# Antibody side chains against a CYTH domain-containing protein

How does one antibody surface satisfy both hydrocarbon and charge? That was the problem posed by a site on a CYTH domain-containing protein from Hyphomicrobiales. Leucine, isoleucine and methionine, which are readily buried, shared the site with acids and arginines, which give up their water only at a price.

The target sequence was: MVRSLTGRHGPVLTGGSQRRERSAQVKEIERKFLVISGDWRAEATAGTLILQAYLAASDGNSARVRILGDGTATLAIKTGIGMVRDEFEYPVPVADARRMMDARIGHVIDKTRHLVAHAGFVWEVDVYHDGLEGLVVAEVEMASESDCPDLPEWVGREVTGEARYSNTQLALTGKPAA

The starting antibody Fv, with heavy and light variable domains, was: VH: QVQLQESGPGLVKPSETLSLTCTVSGFSISEYYLHWVRQAPGKGLEWLGVILTTTRTYYNTPFTSRLTISVDTSKNQFSLKLSSVTAADTAVYYCARNMSGPPNHWGQGTLVTVSS VL: EIVLTQSPDFQSVTPKEKVTITCRASQSVIIALHWYQQKPDQSPKLLIKHAFLRLSGIPSRFSGSGSGTDFTLTINSLEAEDAATYYCQQSHSDVLTFGQGTKLEIK

Computed backbone of the complex, before any changes:
């Protein structure tokens, strides 16, 4: 069931795996953690393949192309660092996204994203592959900065805002030293 | 370093059960998808099945009634049992793993011959 | 079941030539198509995943392309060590399948 492991949605999380078209700026409020055990897998959705690469990265801004396992692709501009960031995201043809990746800086990130519902929040657990193998990172998106999600037992150190764990730096410089 | 190694009897009689073990090192099997694949002499690769995160299994359709894949996390091993074998089950058997995408680490393979 | 048909089954090739191997799926696998190399008495070695993504350590003369049902593995300047059998494999379905293989030999 390899296709299901990389691109299917689980029955527990409604709406969390749907692709959304955006025509305006969206604020993102997220916290990011290292994952320290595999206990999350029992409650996780089947994974979604994410291939992504960066066309530009400077001063907290990035241009990213992403291809998903369902055959969709996006171009995104992100600004800001830390918990609150601006994101502008546009659907693009997969063929164009593939060609944009030829002009990338750094490496293509190959990761699988799983969704896990825990204590009223949805966690994104990203499992990285290839040169980043062994890295597993969990993110929780919050409605406001005042939200205080209960942390699952399988998360460890919070790395929110640490540049070395940004996908941009992972693409450019590889897996951080522990 | 990641290693997978198949072991088990090289000769099995028809109608008996073929039993193989894959011993792994360099990773925790509870975090990976674990596959069995076989290749009859001079033929192509045939996927047999997978065990996902130690408990869920999926088997190729012709094998659903004969195949069992299981895990022993305390020994860092997973195994294959194929019942009611015939000469058509003679093949090199490989264990393999992945976390995403296709199986990307493979054992060396072990030949199992089904013969009287 | 998704059937993968490779072409050609066999090709005798000269070093430095460009070699093209095709794989056609009986239904769309989107980009869930992968390429393996297998040398005699060795286990398969993954070269390309997700139609186009070359694994670390794989020489740049290998490239993959395609999406949907039609896929291609290209070796741009064949070297002697590339003599092997090549398989495509899909992971779109819960049941993984392989193509029948393409054997390359050096003239």
């Amino acid at each position: 069931m390899v296709r299901s492991l990389t691109g299917r949605h689980g029955p527990v999380l409604t709406g969390g795996s749907q692709r959304r078209e955006r025509s305006a700026q969206v604020k993102e409020i997220e916290r990011k953690f290292l994952v320290i055990s595999g206990d999350w897998r029992a409650e996780a959705t089947a994974g979604t393949l994410i291939l992504q690469a960066y066309l530009a990265a400077s001063d907290g801004n990035s241009a990213r192309v992403r291809i998903l396992g369902d055959g969709t692709a996006t171009l995104a501009i992100k600004t800001g660092i830390g918990m609150v960031r601006d994101e502008f995201e546009y659907p693009v043809p997969v063929a164009d996204a593939r060609r944009m990746m030829d002009a990338r800086i750094g490496h293509v990130i190959d990761k699988t994203r799983h969704l896990v519902a825990h204590a009223g929040f949805v966690w994104e657990v990203d499992v990285y592959h290839d040169g980043l193998e062994g890295l597993v990172v969990a993110e929780v998106e919050m409605a406001s900065e005042s939200d205080c999600p209960d942390l699952p037992e399988w998360v460890g150190r919070e790395v929110t805002g640490e540049a070395r764990y940004s996908n941009t730096q992972l693409a450019l410089t590889g897996k951080p030293a522990a | 370093q990641v290693q997978l190694q198949e072991s088990g009897p090289g000769l099995v009689k028809p109608s008996e059960t073929l039993s193989l073990t894959c011993t792994v090192s360099g990773f925790s099997i509870s975090e990976y998808y674990l596959h069995w694949v076989r290749q009859a002499p001079g033929k192509g690769l045939e996927w047999l099945g997978v065990i996902l995160t130690t408990t869920r299994t999926y088997y190729n359709t012709p094998f659903t009634s004969r195949l069992t894949i299981s895990v022993d996390t305390s020994k860092n091993q997973f195994s294959l049992k194929l019942s009611s074998v015939t000469a058509a089950d003679t093949a090199v058997y490989y264990c393999a793993r992945n976390m995403s995408g296709p199986p990307n680490h493979w054992g060396q393979g072990t030949l199992v011959t089904v013969s009287s | 079941e998704i059937v993968l048909t490779q072409s050609p089954d066999f090709q005798s090739v000269t070093p430095k030539e460009k070699v093209t191997i095709t794989c056609r799926a009986s239904q769309s696998v989107i980009i869930a198509l992968h390429w393996y190399q297998q040398k005699p008495d060795q286990s398969p070695k993954l070269l390309i995943k997700h139609a186009f993504l070359r694994l670390s350590g794989i020489p740049s003369r290998f490239s993959g392309s395609g999406s949907g049902t039609d896929f291609t593995l290209t070796i741009n300047s064949l070297e002697a060590e590339d003599a092997a059998t090549y398989y495509c494999q899909q992971s779109h379905s819960d049941v993984l399948t392989f193509g029948q293989g393409t054997k390359l030999e050096i003239k």

Every structure and binding outcome here was computed, and none was measured. Numbering ran sequentially along each chain, without an antibody scheme. Each trial made changes to the best design so far, the incumbent, and was compared with it.

1. We began with heavy T53I+R97L, and the predicted consequence was weaker binding. Heavy T53 had rested against target R41, and heavy R97, in CDR-H3, had formed a salt bridge with target E133. Neither replacement held a steady contact, and the antibody shifted. Leaving an acid without its partner was a plausible cost, although the trial did not separate the changes.

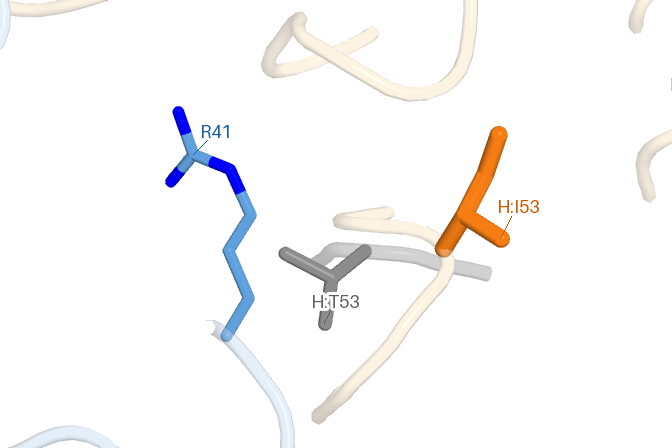
Heavy T53I is shown near target R41, with the old side chain gray, the new one orange and the target blue. Dashes in these pictures mark polar contacts in a single prediction; the text goes by what most predictions agree on, which may be fewer bonds.

2. According to the prediction, light I30L+F52L bound far worse than the incumbent. Light I30, in CDR-L1, had leaned on target D70, while light F52, in CDR-L2, had nestled among target L51, I67, R98 and M101. With both leucines, the antibody could not be placed reliably. Since both positions stayed hydrophobic, shape or size seemed to matter.

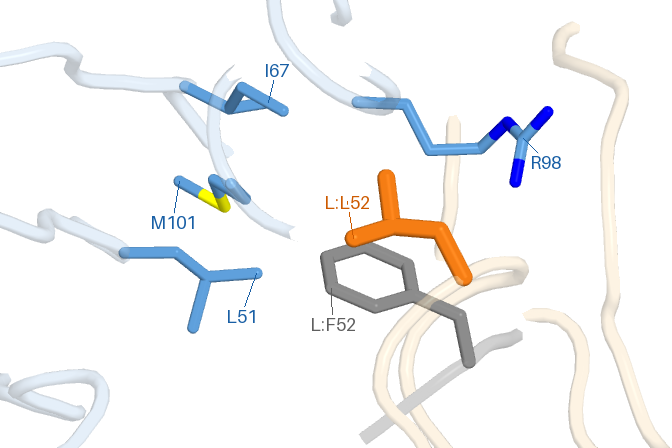
Light F52L is shown with target L51, I67, R98 and M101.

3. The modelled interaction of heavy E31D+Y33N kept about the strength of the incumbent's. In CDR-H1, heavy E31 had grazed target G38 and R41, and the aspartate grazed only R41. Heavy Y33 had packed against target L5, whereas the asparagine merely brushed target T6 in a shifted pose. That ring appeared dispensable, but a tie left the incumbent in place.

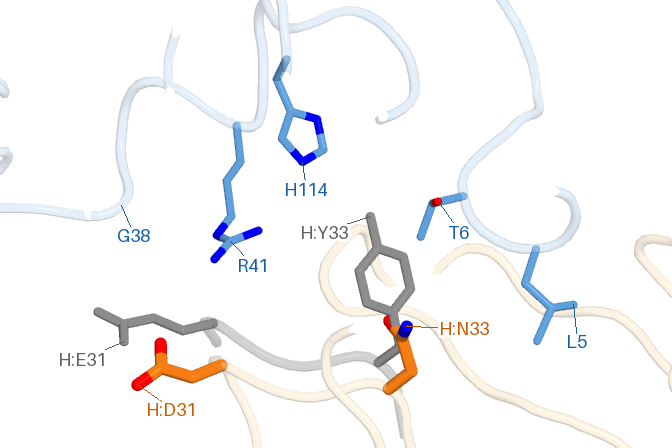
Heavy E31D+Y33N is shown with target L5, T6, G38, R41 and H114.

4. Where light L53K+H92Y was made, predicted affinity fell steeply. Light L53 had lain against target V108 and D110, and light H92, in CDR-L3, had scarcely reached target R8. A lysine near an aspartate might look attractive, but here it also put charge beside a valine. No dependable pose emerged to test that explanation or apportion blame.

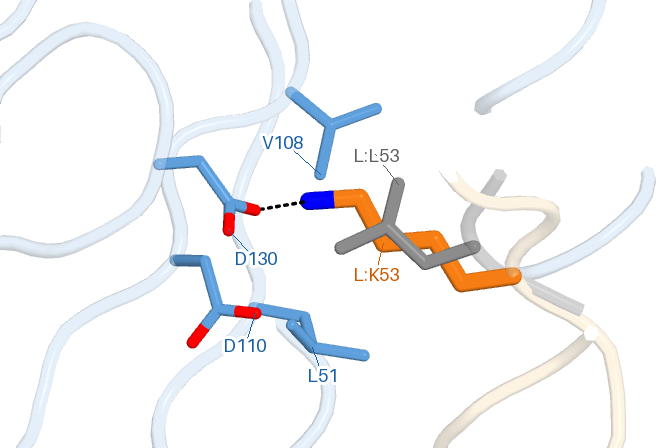
Light L53K is shown with target L51, V108, D110 and D130.

5. For heavy L52V + light K49N, the computed effect on binding was neutral. Heavy position 52 had no lasting contact either way. Light K49, a framework residue, traded salt bridges with target D110 and D130 for a hydrogen bond to D110. The pose moved, adding hydrogen bonds from heavy Y33 and the heavy M99 backbone to target R41, and from heavy S100 to target H114. These may have offset the loss, and the incumbent stayed.

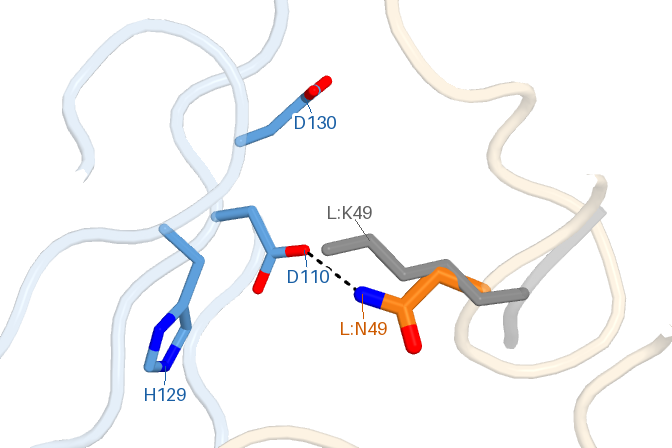
Light K49N is shown with target D110, H129 and D130.

6. We looked next at heavy T54L + light I31M, and the predicted call was enhanced binding. Heavy position 54 made no steady contact before or after. Light I31 had only skimmed target L49, L51, I67 and L68, whereas methionine settled against I67. Its longer, flexible side chain probably reached this hydrophobic patch more easily, though neither change was tested alone. Both entered the new incumbent.

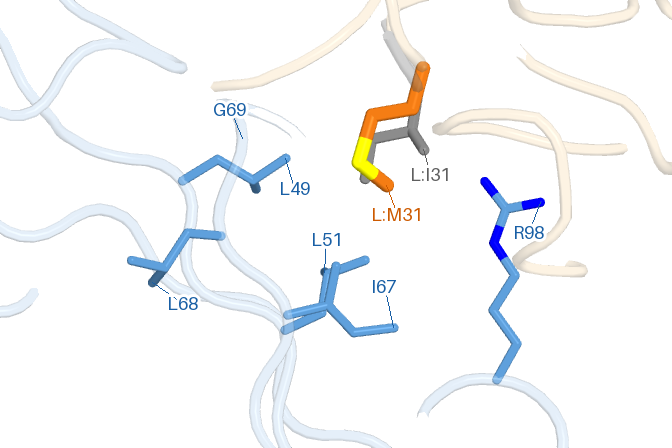
Light I31M is shown with target L49, L51, I67, L68, G69 and R98.

7. Then came heavy P103L, whose predicted consequence was improved binding. Neither residue at this CDR-H3 position engaged the target steadily. Nearby, however, heavy H105 gained a hydrogen bond to target E133, and heavy S100 lost its packing against target H129. Removing proline's backbone constraint may have let the loop settle differently. The change was carried forward.

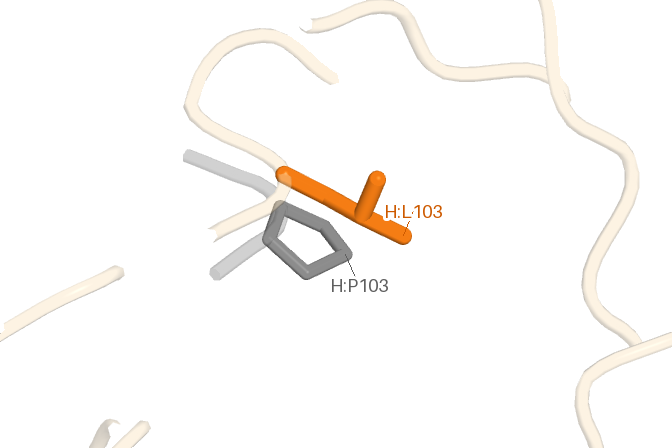
Heavy P103L is shown, with no target residue near enough to draw.

8. By the prediction, heavy S30F+Y32H bound about as well as the incumbent. Phenylalanine lay against target G38, where serine had found no regular partner. Heavy position 32 exchanged a glancing contact with target R41 for one with target E133, and heavy H105 lost its hydrogen bond to that acid. Gain and loss may have cancelled, and neither change was kept.

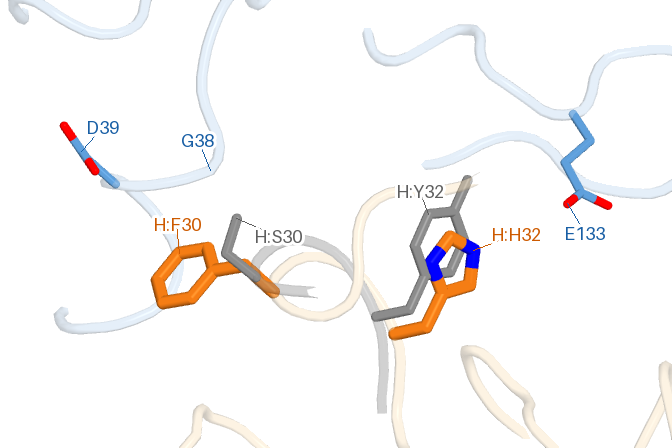
Heavy S30F+Y32H is shown with target G38, D39 and E133.

9. The interaction computed for heavy R56K retained roughly the incumbent's strength. Neither arginine nor lysine at this CDR-H2 position held on to the target, and the positive charge was conserved, so there was presumably little to disturb. The incumbent kept its arginine.

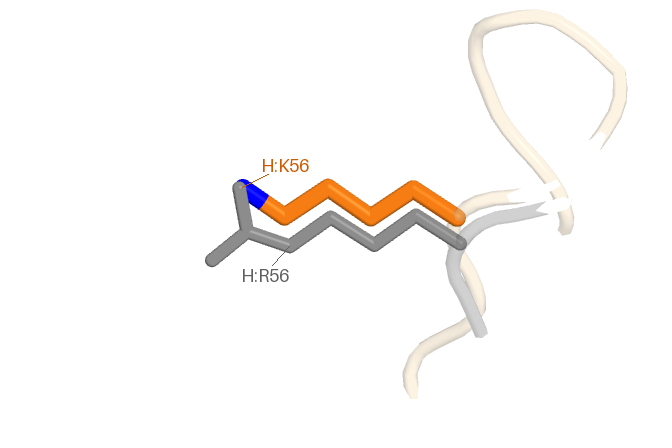
Heavy R56K is shown, with no target residue in drawing range.

10. With heavy T53V, predicted affinity was preserved. Valine, similar in shape to threonine but lacking its hydroxyl, gave up the packing against target R41, and the hydrogen bond from heavy H105 to target E133 also disappeared. Neither contact looked essential, which made heavy R97L the likelier culprit in trial 1. The valine was not adopted.

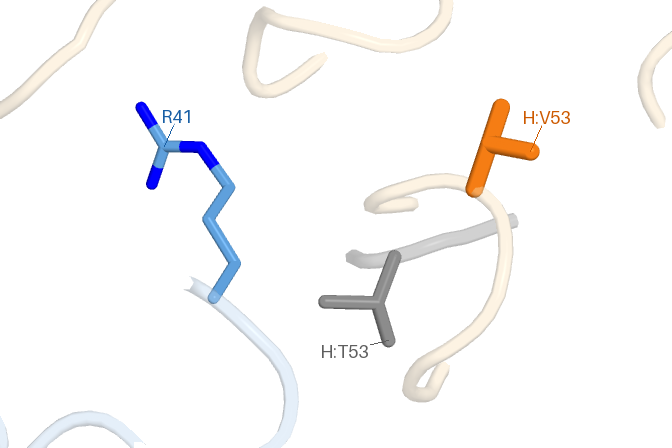
Heavy T53V is shown with target R41.

11. For heavy H105N + light K49N, the modelled effect on binding was strongly unfavorable. Heavy H105 had hydrogen-bonded to target E133, and light K49 had paired with target D110 and D130. The variant had no trustworthy placement. Light K49N had been tolerated in trial 5, so perhaps its cost depended on compensation elsewhere, or perhaps disturbing both acidic patches together was too much.

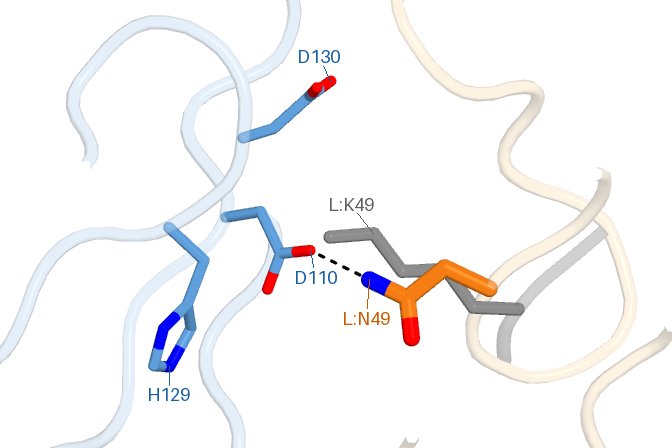
Light K49N is shown beside target D110, H129 and D130.

12. We looked at light F52L alone, and the predicted call was sharply reduced binding. Leucine kept contact with target R98 but lost target L51, I67 and M101, and heavy H105 let go of target E133. The smaller, branched side chain apparently could not span the surface that the ring had covered. This change could also have accounted for much of the loss in trial 2.

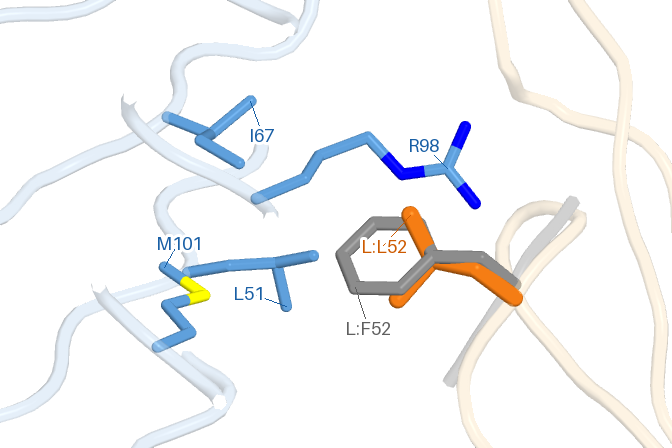
Light F52L is shown among target L51, I67, R98 and M101.

13. Next was heavy E31K + light K49H, and its predicted consequence was much weaker binding. In the incumbent, the heavy E31 backbone hydrogen-bonded to target R41, and light K49 bridged target D110 and D130. The variant's pose was too uncertain to interpret. Lysine might have repelled the target arginine, while histidine, shorter than lysine and mostly uncharged, might have served the aspartates poorly.

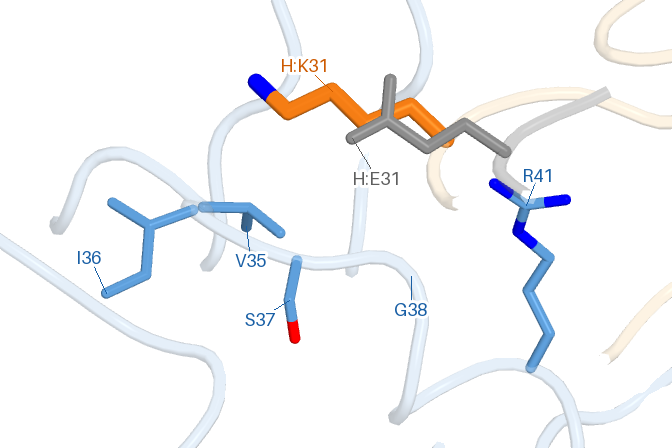
Heavy E31K is shown with target V35, I36, S37, G38 and R41.

14. According to the prediction, light F52W bound much as the incumbent did. Tryptophan covered target L51, I67, R98 and M101, just as phenylalanine had. Set beside the leucine result, this suggested that a broad aromatic face suited the patch, while extra bulk added nothing. Phenylalanine stayed.

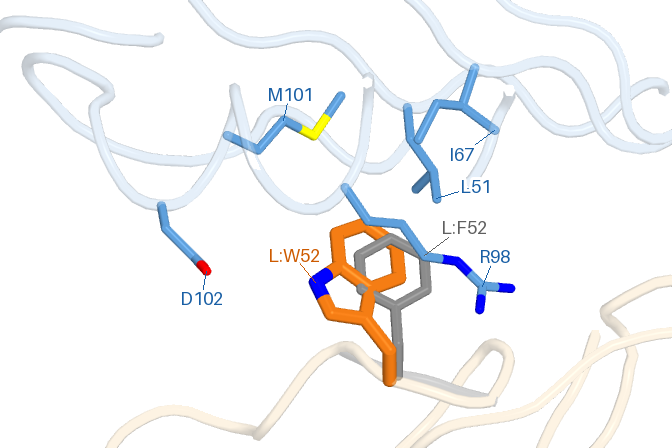
Light F52W is shown with target L51, I67, R98, M101 and D102.

15. The modelled interaction of heavy Y32F+M99R lost strength against the incumbent's. Heavy position 32 went from brushing target R41 to packing against target E133, which lost its hydrogen bond with heavy H105. Heavy M99 had rested on target R41 and V127. Arginine kept the V127 contact but brought its positive charge close to R41, making repulsion a reasonable, though unisolated, explanation.

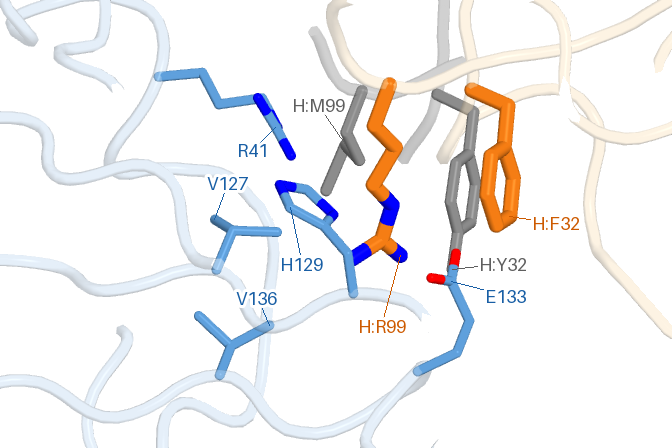
Heavy Y32F+M99R is shown with target R41, V127, H129, E133 and V136.

16. Where heavy T53P+M99S was made, predicted affinity climbed. Proline gave up threonine's contact with target R41. Serine surrendered methionine's packing against target R41 and V127 and instead hydrogen-bonded to target H129. A small hydroxyl may have suited this partly polar spot, although proline could also have helped by stiffening CDR-H2. The pair was carried into the new incumbent.

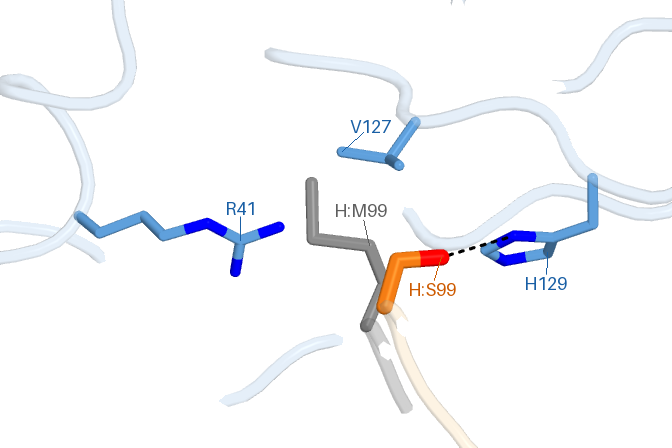
Heavy M99S is shown with target R41, V127 and H129.

17. For heavy G101F, the computed effect on binding was unfavorable. Neither residue made a steady target contact, so contacts did not explain the result. CDR-H3 may have needed glycine's small size or backbone freedom, and the glycine was retained.

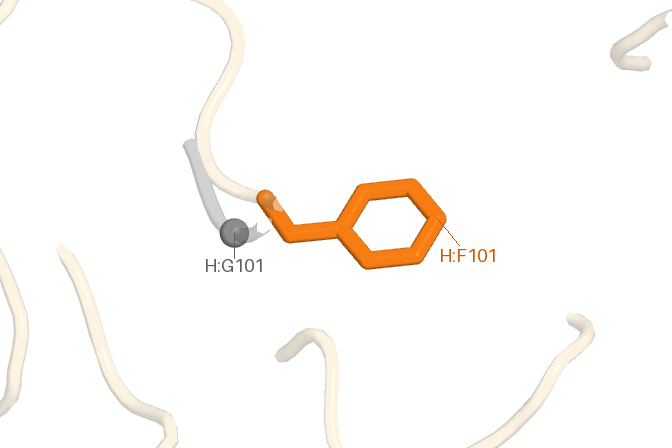
Heavy G101F is shown, with no target residue close enough to appear.

The best design was therefore the incumbent from trial 16, carrying heavy T53P+T54L+M99S+P103L and light I31M. It was predicted to bind far better than the starting antibody, and its interface was modelled with confidence.

Its sequence was: VH: QVQLQESGPGLVKPSETLSLTCTVSGFSISEYYLHWVRQAPGKGLEWLGVILPLTRTYYNTPFTSRLTISVDTSKNQFSLKLSSVTAADTAVYYCARNSSGPLNHWGQGTLVTVSS VL: EIVLTQSPDFQSVTPKEKVTITCRASQSVIMALHWYQQKPDQSPKLLIKHAFLRLSGIPSRFSGSGSGTDFTLTINSLEAEDAATYYCQQSHSDVLTFGQGTKLEIK

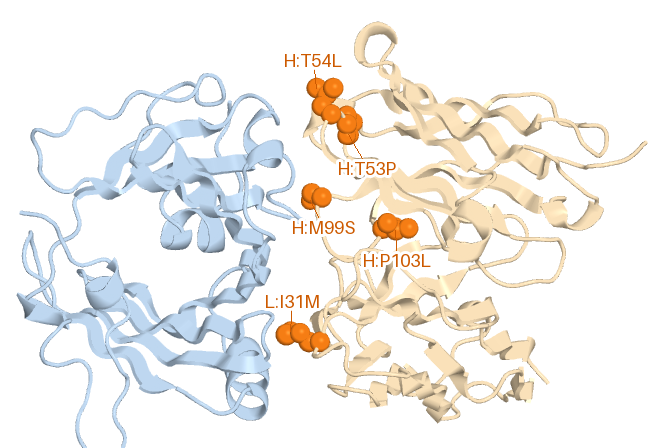
The whole final complex is shown with the target pale blue, the antibody pale orange and the side chains that differ from the start as orange spheres.

So what did this target want? On the hydrophobic side, the predictions favored an aromatic ring at light 52, against target L51, I67, R98 and M101, with phenylalanine and tryptophan serving about equally. Around it, light M31 covered target L49 and I67, light L53 met target V108, and light I30 leaned on target D70, though none of these positions was tested alone. Light H50, never varied, packed against target L49 and L51 and hydrogen-bonded to target D110.

On the polar side, the predictions favored positive charges facing the acids: light K49 at target D110 and D130, and heavy R97 at target E133, supported by heavy H105. Small hydroxyl side chains appeared to suit heavy 99 and 100, both bonding to target H129 and the latter also to target T112. Away from direct contact, leucine was preferred to proline at heavy 103, and glycine to phenylalanine at heavy 101.

Most clearly, the predictions argued against shrinking light 52 to leucine. More tentatively, because those changes came in pairs, they argued against removing the acids' partners without compensation, putting lysine at light 53, or bringing positive charge close to target R41.